Tuning a nanobody against a Spirochaetota ferritin

The starting design is a 116-residue nanobody that sits against a mostly helical surface of its target, a ferritin from Spirochaetota. All structures and binding effects here are computed, not measured in a laboratory. Residues are numbered sequentially along each chain, without an antibody numbering scheme.

Target sequence: MLSQKMIDRINLQINREMYSAYLYLAMSAKMKELGYTGVGKWLTAQYHEEMFHAIKFAEYLHDQNAEVSYTKIDRPEFKEKEIKPLFQHVLAHEESVTASIREIMELAIAEKDYATQILAQWYIDEQVEEEKNAIEIIQKIDLLGNSPQGLYLLDAELGRRESSVPLDFNKI

Starting nanobody: QLQLVESGGGLVQAGGSLRLSCTASGSTNYMGWFRQGPGKEREFVAVIDVRSGTLYYVDSVKGRFTISRDNAKNTLYLQMNSLKSEDTAVYYCAATGRRYNQKTYWGKGTRVTVSS

The binder's Tyr30, Phe34, Val47 and Thr96 gather around target Leu143, while its Phe44 and Tyr56 cover target Leu144 and Leu153. Polar links accompany this hydrophobic patch. Binder Asn29 and Gly97 hydrogen-bond to target Gln139, binder Tyr56 to target Glu157, and binder Asp59 to target Gln149. Binder Arg51 forms a salt bridge with target Glu136. Every change below is made in the binder.

Round 1 tries A94E/G97H, and the predicted effect is a large decrease in binding. Ala94 originally grazes target Leu143, and Gly97 makes a backbone hydrogen bond with target Gln139. The variant cannot be placed reliably. A charge beside leucine or crowding at the glycine could be responsible.

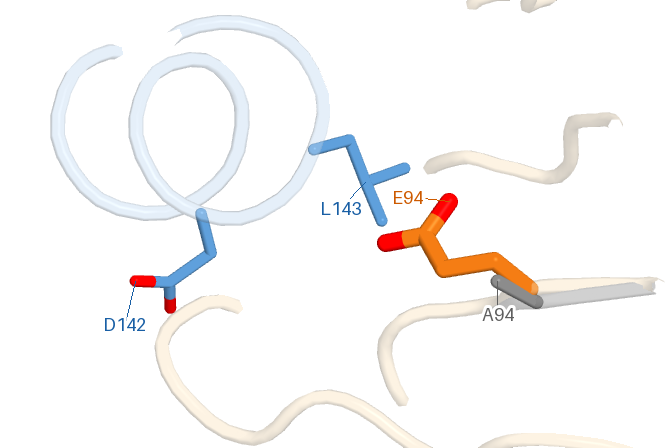
A94E near target Asp142 and Leu143, overlaid on the earlier pose, with the old side chain gray, the new one orange and target residues blue. Only one of the repeated predictions is pictured each time, with dashes for its possible hydrogen bonds; the text follows the consensus of the predictions, so the two can differ.

Round 2 makes Q102L, and predicted binding goes up. The glutamine has no steady partner, whereas leucine rests against target Ile135 and Ile138. Burying these hydrophobic side chains probably outweighs the contact that binder Tyr30 loses with target Leu143. This becomes the running best.

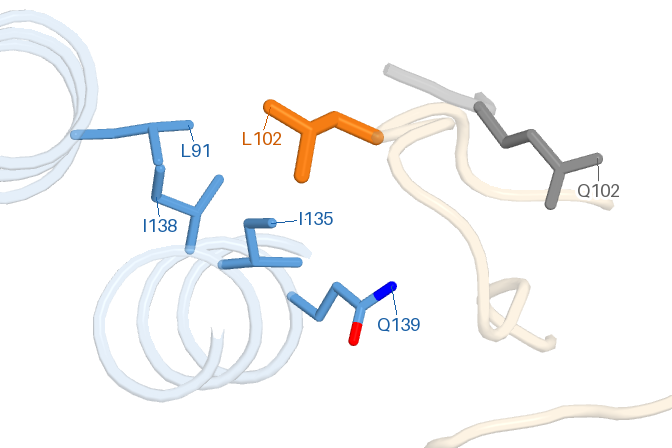
Q102L beside target Leu91, Ile135, Ile138 and Gln139.

In round 3, N29L/V47F greatly weakens the modelled association relative to the running best. Leucine cannot supply Asn29's side-chain hydrogen bond to target Gln139, and phenylalanine may overfill Val47's place against target Leu143 and Leu144. No dependable pose emerges, and neither change can be singled out.

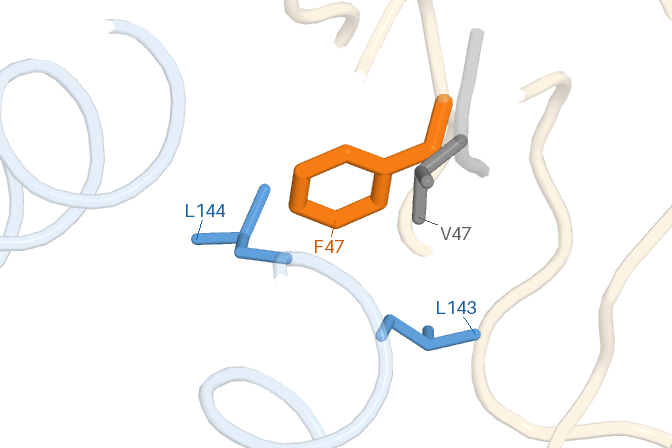
V47F beside target Leu143 and Leu144.

Given Y30F in round 4, predicted binding rises. Phenylalanine keeps the tyrosine's contacts with target Glu136, Gln139 and Lys140 and regains Leu143. Removing the hydroxyl seems to let the ring settle closer to the hydrophobic patch. Y30F is carried forward with Q102L.

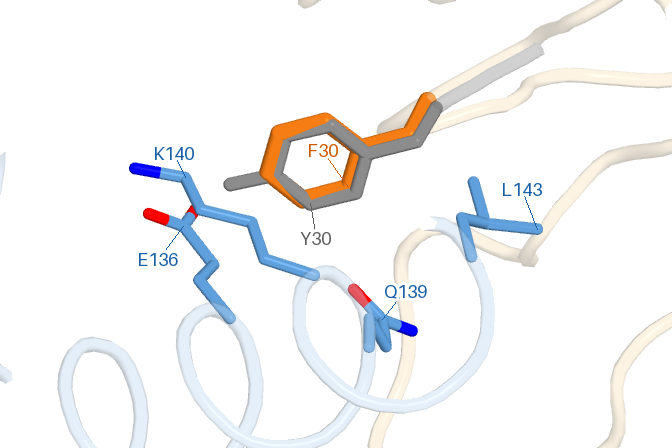
Y30F among target Glu136, Gln139, Lys140 and Leu143.

For L102S in round 5, the prediction is a decrease in binding. Leucine's packing against target Ile135 and Ile138 gives way to glancing contacts with target Ile138, Gln139 and Asp142. Serine, like the original glutamine, presumably offers the isoleucines too little nonpolar surface, so Leu102 stays.

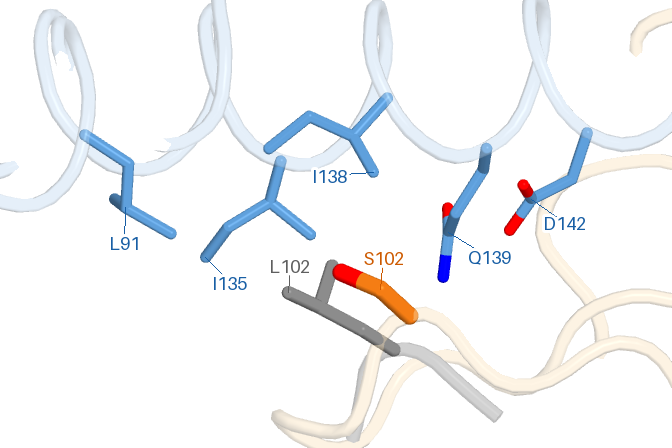
L102S with target Ile135, Ile138, Gln139 and Asp142.

Round 6 tries F30W, and computed binding goes down sharply. Phe30 lies against target Glu136, Gln139, Lys140 and Leu143, but the tryptophan variant finds no convincing pose. The double ring is probably too large for that space.

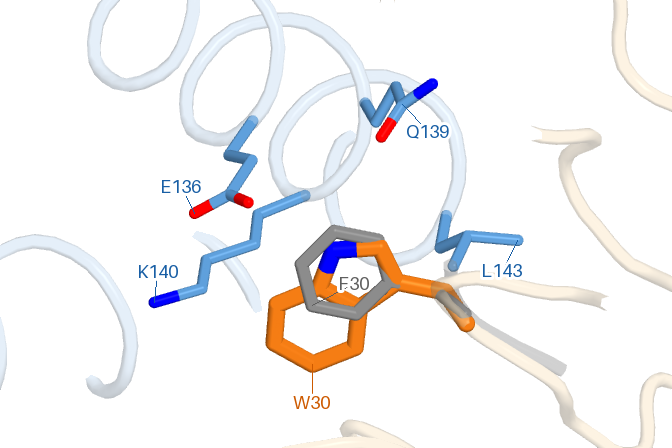
F30W among target Glu136, Gln139, Lys140 and Leu143.

In round 7, Y56D severely weakens the predicted association. Tyr56 both covers target Leu144 and Leu153 and hydrogen-bonds to target Glu157. The variant's placement is uncertain, but aspartate would remove the ring and bring a negative charge toward that glutamate.

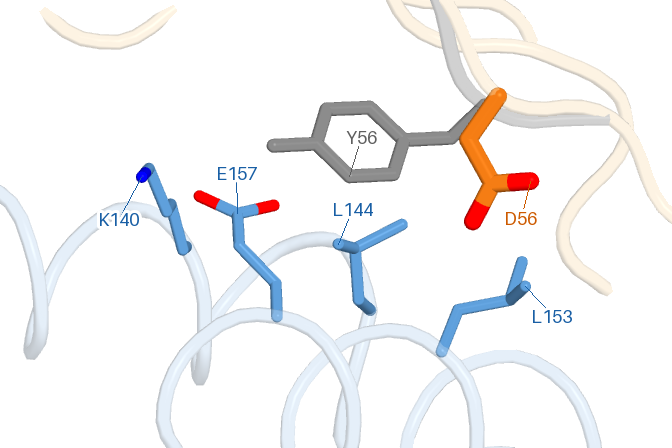
Y56D overlaid on the earlier pose, near target Lys140, Leu144, Leu153 and Glu157.

With T104I in round 8, expected binding drops steeply. Threonine only brushes target Asp142 and Leu143. Isoleucine presses against both, but binder Val47 loses its own contact with that leucine. The added bulk may disturb packing that matters more than the contacts gained.

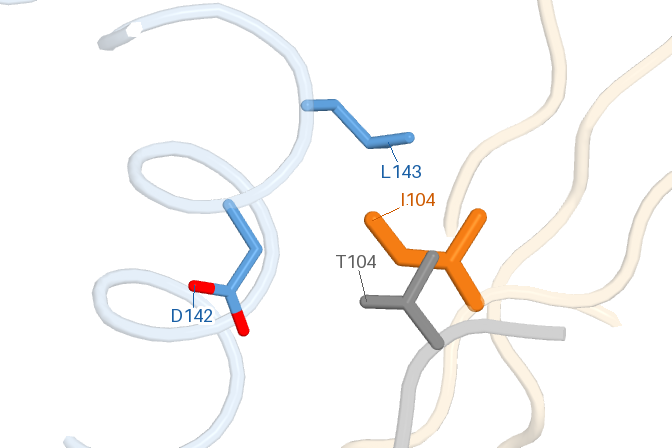
T104I beside target Asp142 and Leu143.

Round 9 combines V47F/R51Y, for a large predicted decrease in binding. The changes replace the valine against target Leu143 and Leu144 and the arginine paired with target Glu136, and leave no trustworthy pose. Both designs containing V47F fare badly, which casts suspicion on it, though neither tests it alone.

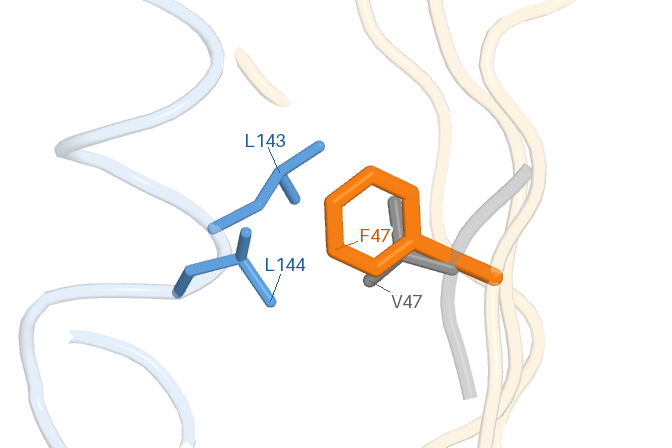
V47F with target Leu143 and Leu144.

Round 10 makes K103E, and predicted binding stays about where it is. Neither lysine nor glutamate holds a steady contact with the target, which probably explains why reversing the charge matters so little. The running best keeps Lys103.

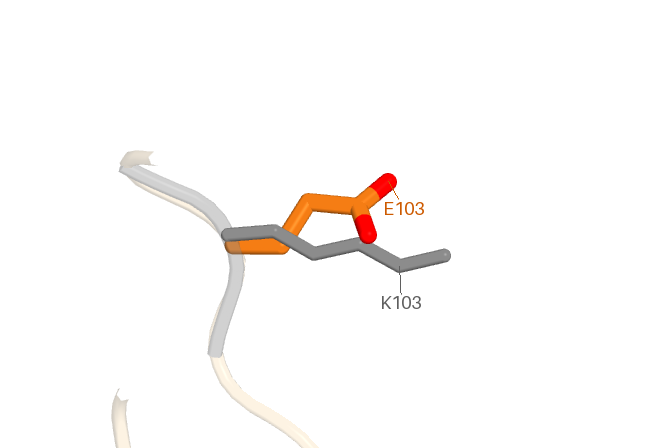
K103E, with no target residue close enough to draw.

In round 11, Y56H weakens the computed association. Histidine retains the hydrogen bond to target Glu157 and the contact with target Leu153, but no longer reaches Leu144. The loss is milder than with aspartate, plausibly because the smaller ring still does part of tyrosine's job.

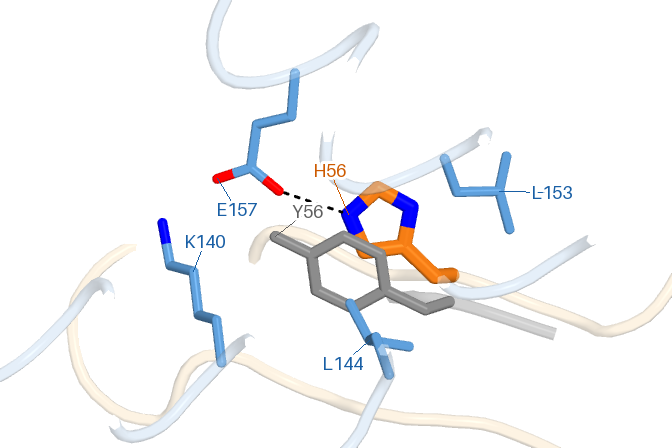
Y56H near target Lys140, Leu144, Leu153 and Glu157.

Given R51M in round 12, modelled binding stays roughly level. Arg51 forms a salt bridge with target Glu136 but also lies near the positive target Lys132, while methionine makes no lasting contact. Losing an attraction and a repulsion together may come out even. Arg51 is retained.

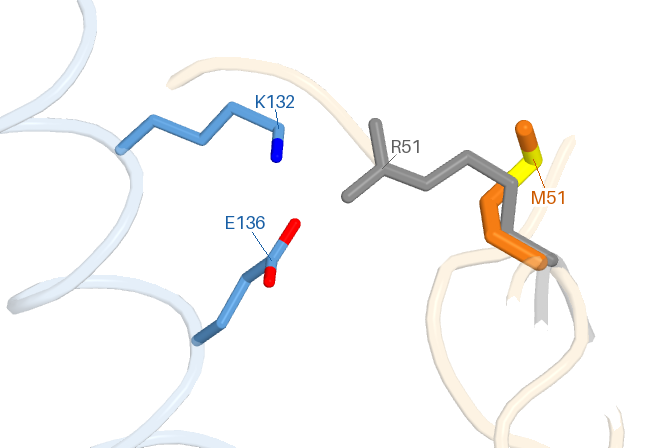
R51M near target Lys132 and Glu136.

For V47E/L102F in round 13, the prediction is a large decrease in binding. Val47 ordinarily meets target Leu143 and Leu144, and Leu102 meets target Ile135 and Ile138. The variant has no well-defined pose. Burying glutamate against leucines is a likely cost, although the larger ring at 102 could contribute.

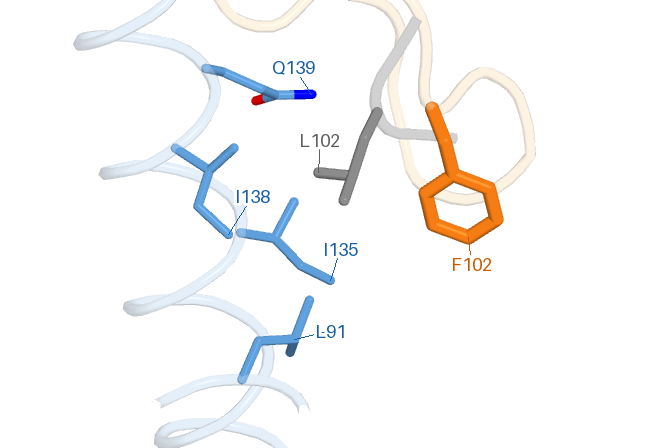
L102F overlaid on the earlier pose, near target Leu91, Ile135, Ile138 and Gln139.

Round 14 tries F30L/G97F, and predicted binding goes far down. Leu30 keeps target Gln139, Lys140 and Leu143 but loses Glu136. Phe97 merely skims target Gln139, without the backbone hydrogen bond that glycine makes. Either loss could matter, and a new salt bridge between binder Asp49 and target Lys140 does not compensate.

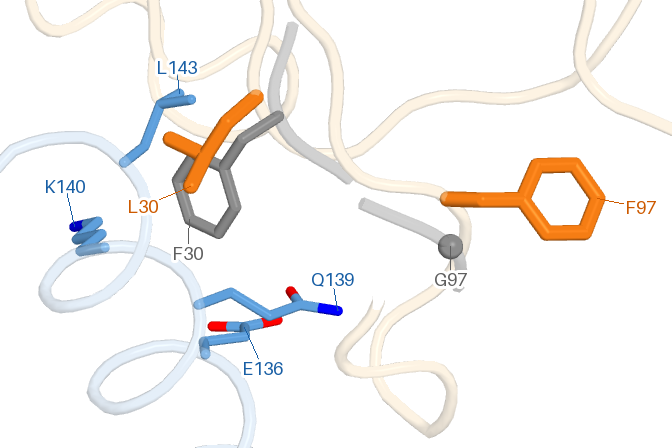
F30L/G97F with target Glu136, Gln139, Lys140 and Leu143.

In round 15, Y100R/N101D strengthens the predicted association. Tyr100 hydrogen-bonds to target Glu131 and lies against it and target Ile135. Arginine keeps the isoleucine contact and forms salt bridges with target Glu95 and Glu131. Asp101 preserves the asparagine's backbone hydrogen bond with target Gln139. Charge pairing is a plausible explanation, but the changes arrive together, and both enter the running best.

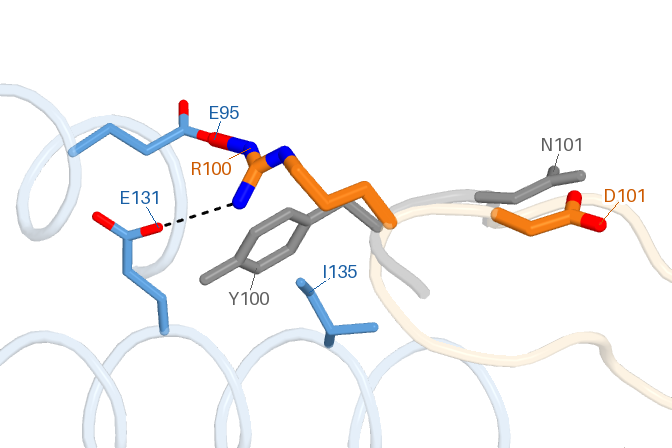
Y100R/N101D near target Glu95, Glu131 and Ile135.

With F30W/R100V in round 16, expected binding drops heavily, and the complex cannot be modelled with confidence. Tryptophan again replaces the ring seated against target Glu136, Gln139, Lys140 and Leu143, and valine cannot pair with target Glu95 or Glu131. Since F30W is already damaging alone, this says little about the cost of losing arginine.

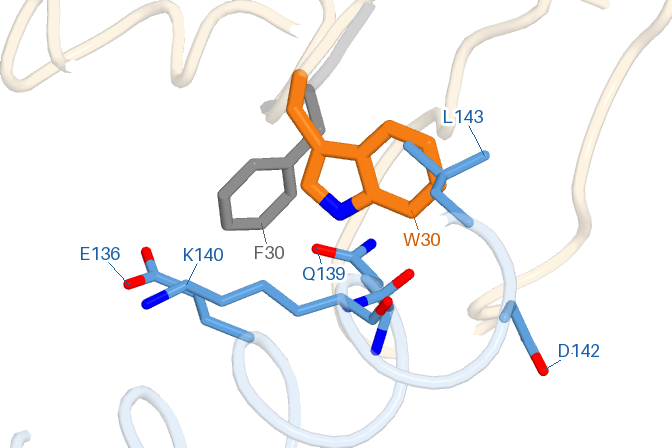
F30W overlaid on the earlier pose, near target Glu136, Gln139, Lys140, Asp142 and Leu143.

Round 17 makes A94L, giving a large decrease in computed binding. Leucine packs against target Leu143, which alanine hardly reaches, while binder Arg100 loses contact with target Ile135. As with T104I, extra bulk near that target leucine may shift the surrounding fit.

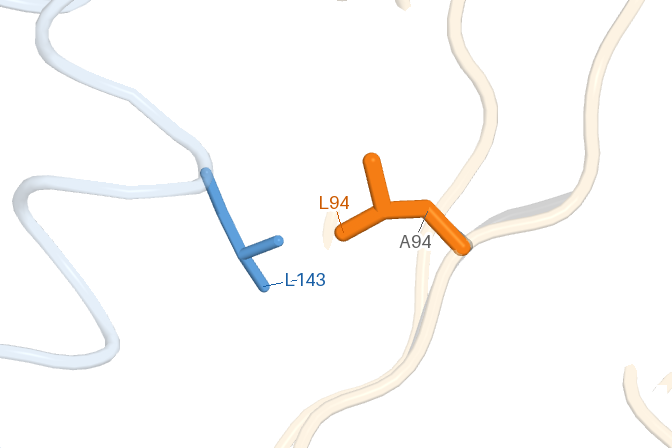
A94L beside target Leu143.

The overall best is the design from round 15, carrying Y30F/Y100R/N101D/Q102L. It is predicted to bind far better than the starting nanobody, with moderate confidence in the modelled interface.

Final nanobody: QLQLVESGGGLVQAGGSLRLSCTASGSTNFMGWFRQGPGKEREFVAVIDVRSGTLYYVDSVKGRFTISRDNAKNTLYLQMNSLKSEDTAVYYCAATGRRRDLKTYWGKGTRVTVSS

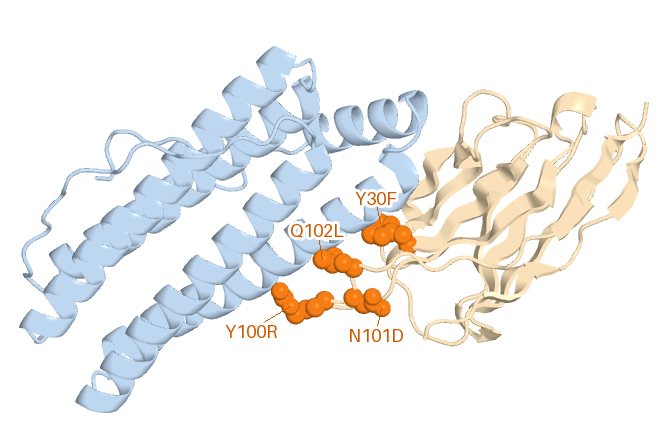
The final complex, with the target pale blue, the binder pale orange and side chains that differ from the start as orange spheres.

Against this target, the predictions favor closely fitted hydrophobic cover. Binder Phe30, Phe34, Val47 and Thr96 surround target Leu143, and binder Phe44 and Tyr56 cover target Leu144 and Leu153. On the binder, position 30 does better with phenylalanine than with tyrosine or tryptophan, and position 56 suits a ring that spans both leucines while hydrogen-bonding to target Glu157. Position 102 suits leucine against target Ile135 and Ile138. The favored design also keeps its hydrogen bonds to target Gln139 and pairs binder Arg100, accompanied by Asp101, with target Glu95 and Glu131.

The predictions argue against extra bulk at binder positions 94 and 104, polar side chains at 102, and smaller or acidic ones at 56. Paired changes suggest, less firmly, leaving Val47 and Gly97 alone. Positions 51 and 103 tolerate the changes tried. A new contact is worth judging alongside whatever it displaces.